User: How can a binder cover a site where greasy aromatic rings sit among polar and positively charged side chains? The target is a bacterial toxin, or one domain of it.

Target sequence: MAHFRIKATARSDLKGIAKFTEKTWGREQRNKYLAEFDQAFQRLAENNALGKTCDHIRAGYRGFPVGSHLVFYKIGNRDQIEIIRVLHKRMDVSSRRLKE

Starting 93-residue minibinder: GEEDVKKIEEALEKVESQYSEEEMRALKKLGKRMLRAVRKAGAKTREEAKQVIVAVFKAWTARNGLSPPEAQEYADAFDALEEAVIRIVFDDQ

Predicted complex (target, then binder):
């Protein structure tokens, strides 16, 4: 079974995502979204080159989209992955018009 | 009033690096709507006010066609606005 490590920063990010999702949409939606992250982490552990390199953000990091978030990770020793951050994506402002 | 608007703007400054100027204007209007809704509802507790604030936010996401994952982009702004509205209503009495 492939393994991954979640750094404290990413655990904090995930706790924030879970808390907000539960507060706004309830526990079922929270569990659904967290399961998507877990499935993504497992996929990345099984194929660590699956994410795109992130020149814009930091050398050595890769990004993988999950819903409206990007999972940032790096490939460590013995090709194990480290999940570093889970940050929400930004849409191009010119393509989105927010209503009152 | 004007003091309330300033407090909402100050709260949003904590997260302004995440959002465009256009988004910040929309979020300021959202904060004003949250404050108005909490006062109109006559919320007596912070929990009642928070429930109103969530309802306003959900309606806003619906009007903007945001799915629950997409709404996560505004979680930090929501938290800043919630804190500001609660303080305006309960700490400035």
């Amino acid at each position: 079974m492939a393994h991954f490590r979640i750094k404290a920063t990413a655990r904090s990010d995930l706790k924030g995502i879970a808390k907000f999702t539960e507060k706004t949409w309830g526990r079922e939606q929270r569990n659904k979204y967290l399961a998507e992250f877990d499935q993504a982490f497992q996929r990345l552990a099984e194929n660590n080159a699956l994410g795109k390199t992130c020149d814009h953000i930091r050398a050595g990091y890769r990004g993988f989209p999950v819903g409206s978030h990007l999972v940032f990770y790096k490939i460590g020793n013995r090709d194990q992955i480290e999940i570093i951050r889970v940050l929400h994506k930004r849409m191009d402002v010119s393509s989105r018009r927010l209503k009152e | 009033g004007e003091e309330d608007v300033k407090k909402i703007e100050e709260a949003l400054e904590k997260v302004e690096s995440q959002y465009s100027e256009e988004e910040m204007r929309a979020l300021k209007k959202l904060g004003k709507r949250m404050l108005r809704a909490v006062r109109k509802a006559g919320a007596k507790t912070r929990e009642e006010a928070k429930q109103v604030i969530v309802a306003v936010f959900k309606a806003w996401t619906a009007r903007n066609g945001l799915s629950p994952p997409e709404a996560q982009e505004y979680a930090d702004a929501f938290d800043a606005l919630e804190e500001a509205v609660i303080r305006i209503v309960f700490d400035d009495q």

Advisor: It must bury the rings while leaving polar groups with partners. At the start, binder helices 3 and 4 cover target Phe20, Trp25 and Tyr33, while acidic side chains pair with target Lys23, Arg90 and Arg96. All structures and outcomes here are computed, not measured.

User: Is F57V with Q72I an upgrade?

Advisor: No, a large predicted downgrade. Binder Phe57 in helix 3 originally rests against target Phe20 and Thr24, and binder Gln72 in helix 4 hydrogen-bonds to target Thr21 and the Ile17 backbone. The new design has no reliable modelled placement. Losing either the ring or the polar amide could be responsible.

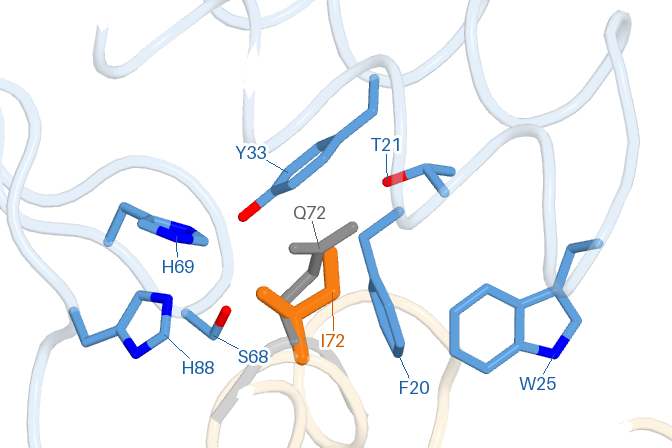
Q72I, with the old side chain gray, the new one orange, and target residues including Phe20 and Thr21 blue. The close-ups each come from a single predicted structure, whose polar contacts are dashed; the discussion ignores those that don't recur across predictions.

User: True or false: P69A with D79E alters binding very little.

Advisor: True, as predicted, so the parent sequence stays. In binder helix 4, Ala69 touches target Tyr33 as proline does, adding a backbone hydrogen bond to target Ser68. Binder Glu79 preserves the negative charge and the salt bridge to target Lys23.

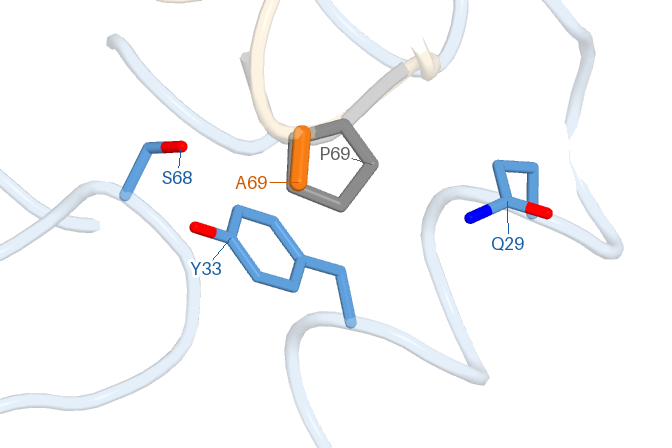
P69A beside target Gln29, Tyr33 and Ser68.

User: Before I order K58R with Q72N, does it hurt binding?

Advisor: No, it is predicted to help, and both changes enter the parent sequence. Binder residue 58 in helix 3 moves from target Thr24 to Trp25. The shorter binder Asn72 gives up target Ile17, keeps the Thr21 hydrogen bond and adds a backbone bond to target His88. Arginine's flat end may suit the tryptophan ring, but neither change is isolated.

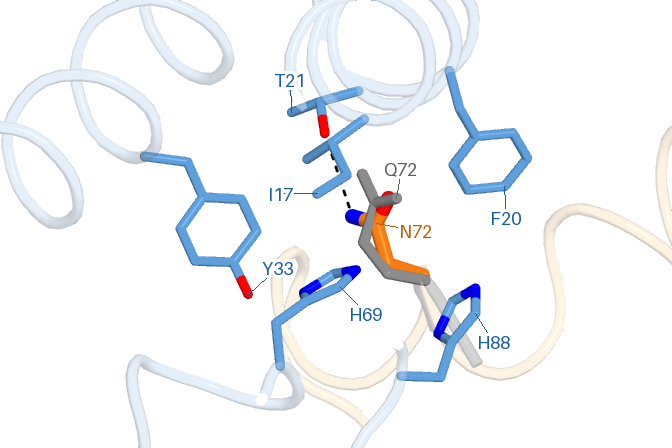
Q72N among target Ile17, Phe20, Thr21 and His88.

User: If the parent sequence acquires D4S and P68V, which way does binding move?

Advisor: Probably nowhere; the prediction stays flat and neither is kept. Binder position 4 in helix 1 makes no lasting target contact either way. In helix 4, binder Val68 covers target Trp25 and Gln29, like the similarly sized proline.

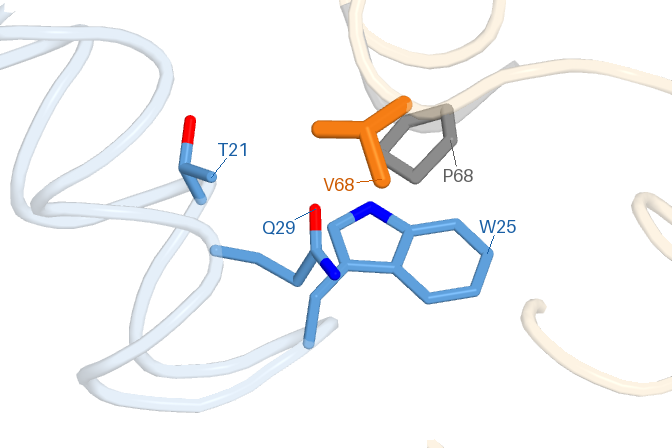
P68V near target Thr21, Trp25 and Gln29.

User: Does P69F with F78W compromise binding?

Advisor: Yes, severely, with no dependable complex predicted. In the parent sequence, Pro69 meets target Tyr33, and Phe78, further along helix 4, meets target Phe20, Lys23 and Thr24. Both replacements are larger, so crowding at either spot is plausible.

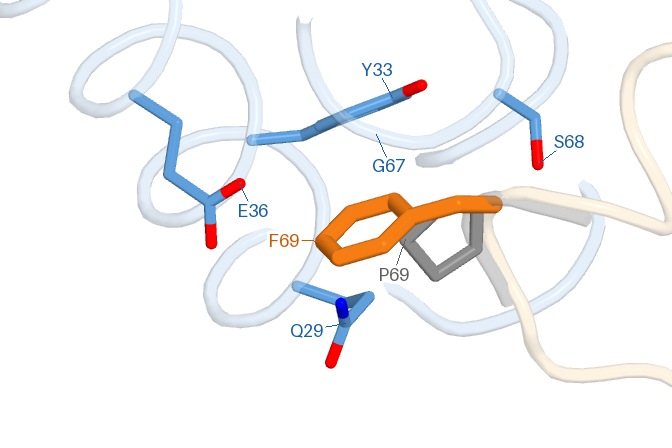
P69F with target Tyr33, Glu36 and Ser68.

User: Is F57L with N72M an upgrade?

Advisor: No, a steep computed downgrade, without a convincing bound arrangement. Binder Phe57 otherwise touches target Phe20, Thr24 and Trp25, while binder Asn72 bonds to target Thr21. Greasy replacements may be unable to reproduce the ring's shape, the amide's hydrogen bond, or both.

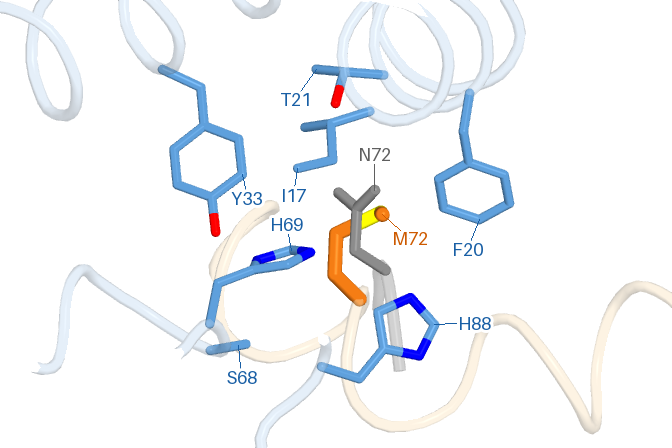
N72M among target Phe20, Thr21 and His69.

User: True or false: T61L with P69H makes little difference.

Advisor: False; predicted binding deteriorates. In helix 3, binder Leu61 settles against target Trp25, which threonine only grazes. Binder His69 keeps target Tyr33 and hydrogen-bonds to Glu36, but loses its backbone bond to target Ser68. The added contacts don't explain the decline; losing proline's rigidity might contribute, though alanine is tolerated there.

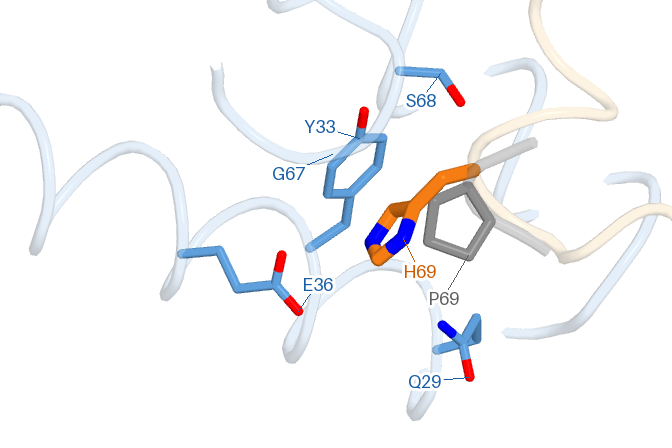
P69H near target Tyr33, Glu36 and Gly67.

User: Before A71L with E73H goes on the order sheet, does it hurt?

Advisor: Yes, predicted binding suffers badly, and the binder's placement becomes uncertain. In helix 4, binder Ala71 sits against target Trp25, and binder Glu73 forms salt bridges with target Arg90 and Arg96. Leucine may be too bulky, or histidine may fit poorly beside the arginines.

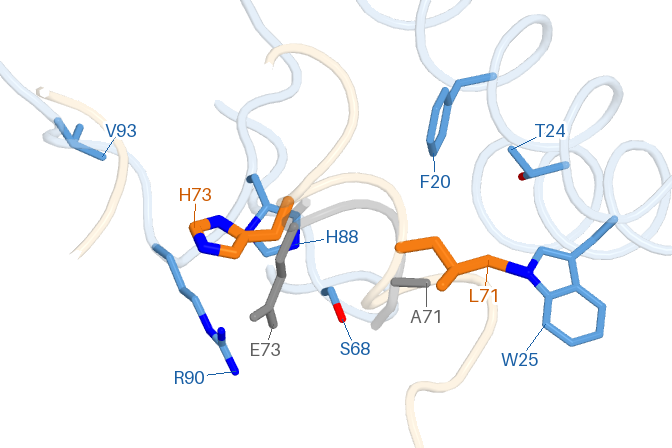
E73H and A71L with target Trp25, Ser68 and Arg90.

User: Suppose the parent sequence gains E22Q and N72W. Where does binding go?

Advisor: Most likely far downward; no trustworthy complex is predicted. Binder Glu22 in helix 2 touches target Arg97, while binder Asn72 lies among target Phe20, Thr21 and His69. Tryptophan may overfill that space, although E22Q could also matter.

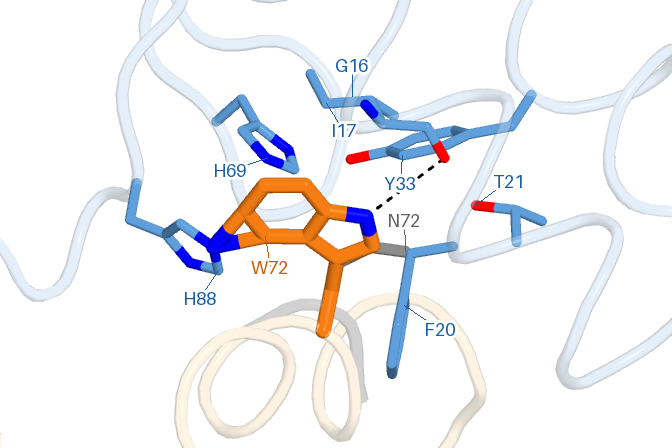
N72W among target Ile17, Phe20, Thr21 and His69.

User: Does Y19F with P68V compromise binding?

Advisor: No, it is a predicted improvement, and both are carried forward. Binder loop residue 19 still leans on target Arg90 without its hydroxyl, and binder Val68 retains target Trp25 and Gln29. Binder Arg58 gains a hydrogen bond to the backbone of target Thr24. P68V is neutral alongside D4S, which hints at a role for Y19F without isolating it.

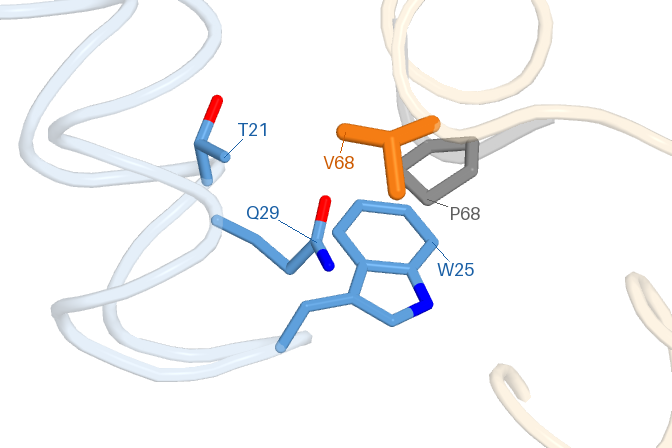
P68V beside target Thr21, Trp25 and Gln29.

User: Is F19H with V68W an upgrade?

Advisor: No, a modelled downgrade. Binder His19 loses phenylalanine's contact with target Arg90. Binder Trp68 keeps valine's partners and also reaches target Thr21 and Tyr33, but the binder shifts and its Gln18 lets go of Arg90 too. The broader coverage apparently fails to offset those losses.

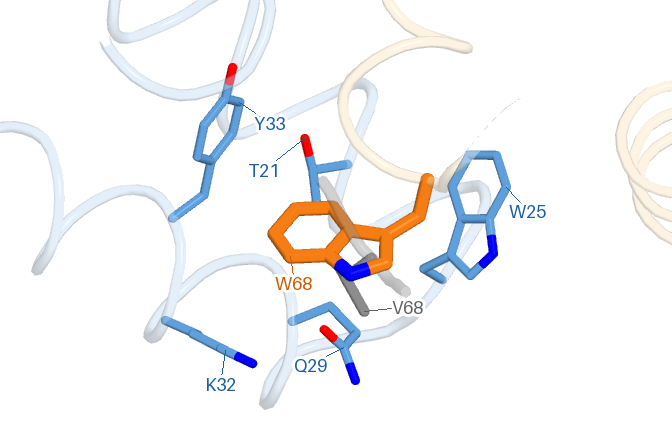
V68W with target Thr21, Trp25, Gln29 and Tyr33.

User: True or false: V54I with N72H leaves binding much the same.

Advisor: False; predicted binding improves, and this becomes the parent sequence. In helix 3, binder residue 54 switches from target Thr24 to Lys23, which loses its salt bridges to binder Asp79 and Glu82. Binder His72 adds target Ile17 while keeping the Thr21 hydrogen bond. A compact polar ring may fill this space better, though either change could drive the gain.

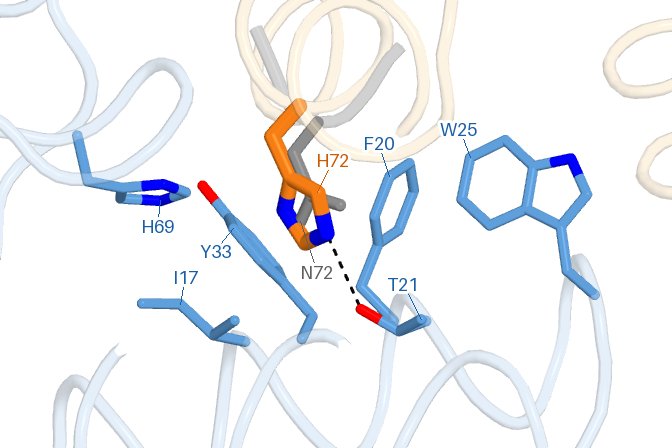
N72H among target Ile17, Phe20, Thr21 and Tyr33.

User: Before I order F57A with D76E, does it hurt binding?

Advisor: Yes, binding is expected to suffer greatly. Binder Ala57 loses the ring's contacts with target Phe20, Thr24 and Trp25. In helix 4, binder Glu76 lacks aspartate's hydrogen bond to target His88, and the whole binder shifts. Every design replacing Phe57 fares badly, suggesting an anchor, although each carries a second change.

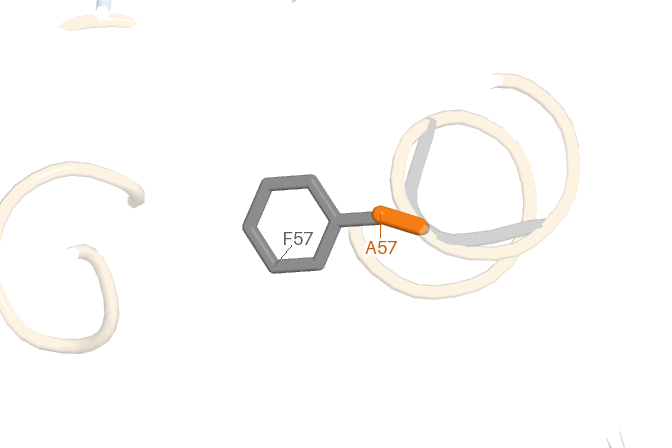
F57A, with the old binder overlaid on the new pose and no target residue near enough to draw.

User: If the parent sequence acquires E73S and A75Q, which way does binding move?

Advisor: Probably nowhere; the prediction is level, so neither is kept. Binder Ser73 trades the salt bridge with target Arg90 for hydrogen bonding, suggesting that the charge is dispensable. Nearby in helix 4, binder Gln75 touches target Phe20 as alanine does.

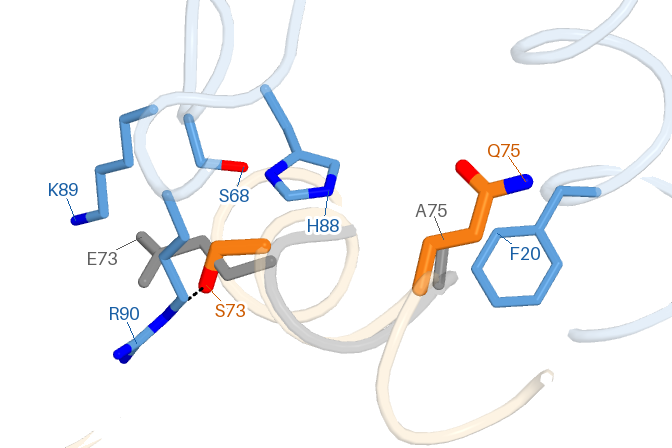
E73S and A75Q with target Phe20, Ser68, Lys89 and Arg90.

User: Does V68P with F78H compromise binding?

Advisor: Yes, predicted binding weakens. Binder Pro68 keeps valine's partners, but binder His78 retains only target Phe20, losing Lys23. Since proline and valine look interchangeable in an earlier design, the more polar ring at 78 is the likelier cause.

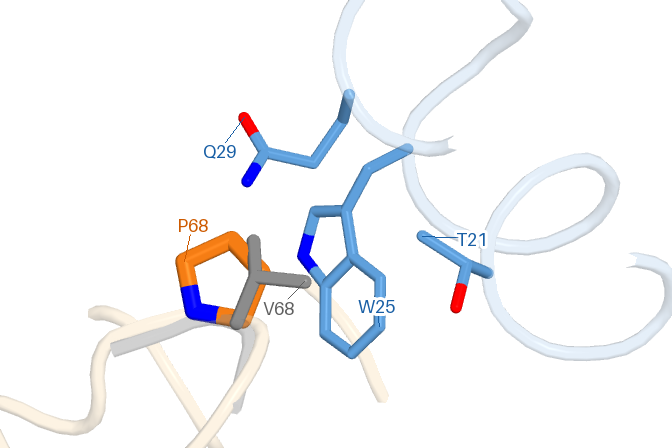
V68P near target Thr21, Trp25 and Gln29.

User: Is E70Y with A71I an upgrade?

Advisor: No, a predicted downgrade. In helix 4, binder Tyr70 lies against target Gly67 and Ser68 but loses its backbone bond to Ser68. Binder residue 71 moves from target Trp25 to Phe20, and binder Phe57 also loses Trp25. As with leucine, extra bulk at 71 may disturb the aromatic cluster.

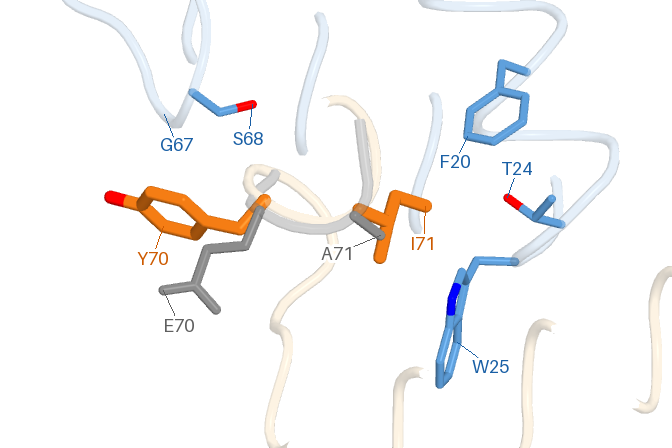
A71I and E70Y with target Phe20, Trp25, Gly67 and Ser68.

User: Which design comes out best, and what does this target want?

Advisor: The best carries Y19F, V54I, K58R, P68V and Q72H, and its predicted binding is far better than the start's.

Its sequence: GEEDVKKIEEALEKVESQFSEEEMRALKKLGKRMLRAVRKAGAKTREEAKQVIIAVFRAWTARNGLSVPEAHEYADAFDALEEAVIRIVFDDQ

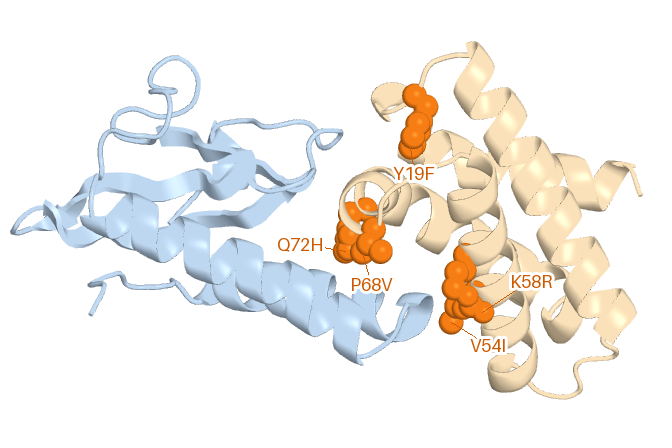
The final complex, with the target pale blue, the binder pale orange and side chains differing from the start as orange spheres.

The predictions favor phenylalanines at binder positions 57 and 78 against target Phe20, with binder Arg58, a compact residue at 68 and a small Ala71 around target Trp25. At binder 72 they favor a modestly sized polar side chain that bonds to target Thr21, histidine in the best design. Target Arg90 is suited by binder Phe19 and by glutamate or serine at 73, and target Tyr33 by proline or alanine at binder 69.

Because the changes come in pairs, these preferences are inferences. On the binder, the predictions argue against removing the Phe57 ring, adding bulk at 69 or 71, placing tryptophan at 68, using histidine at 19 or 78, and making 72 greasy or oversized.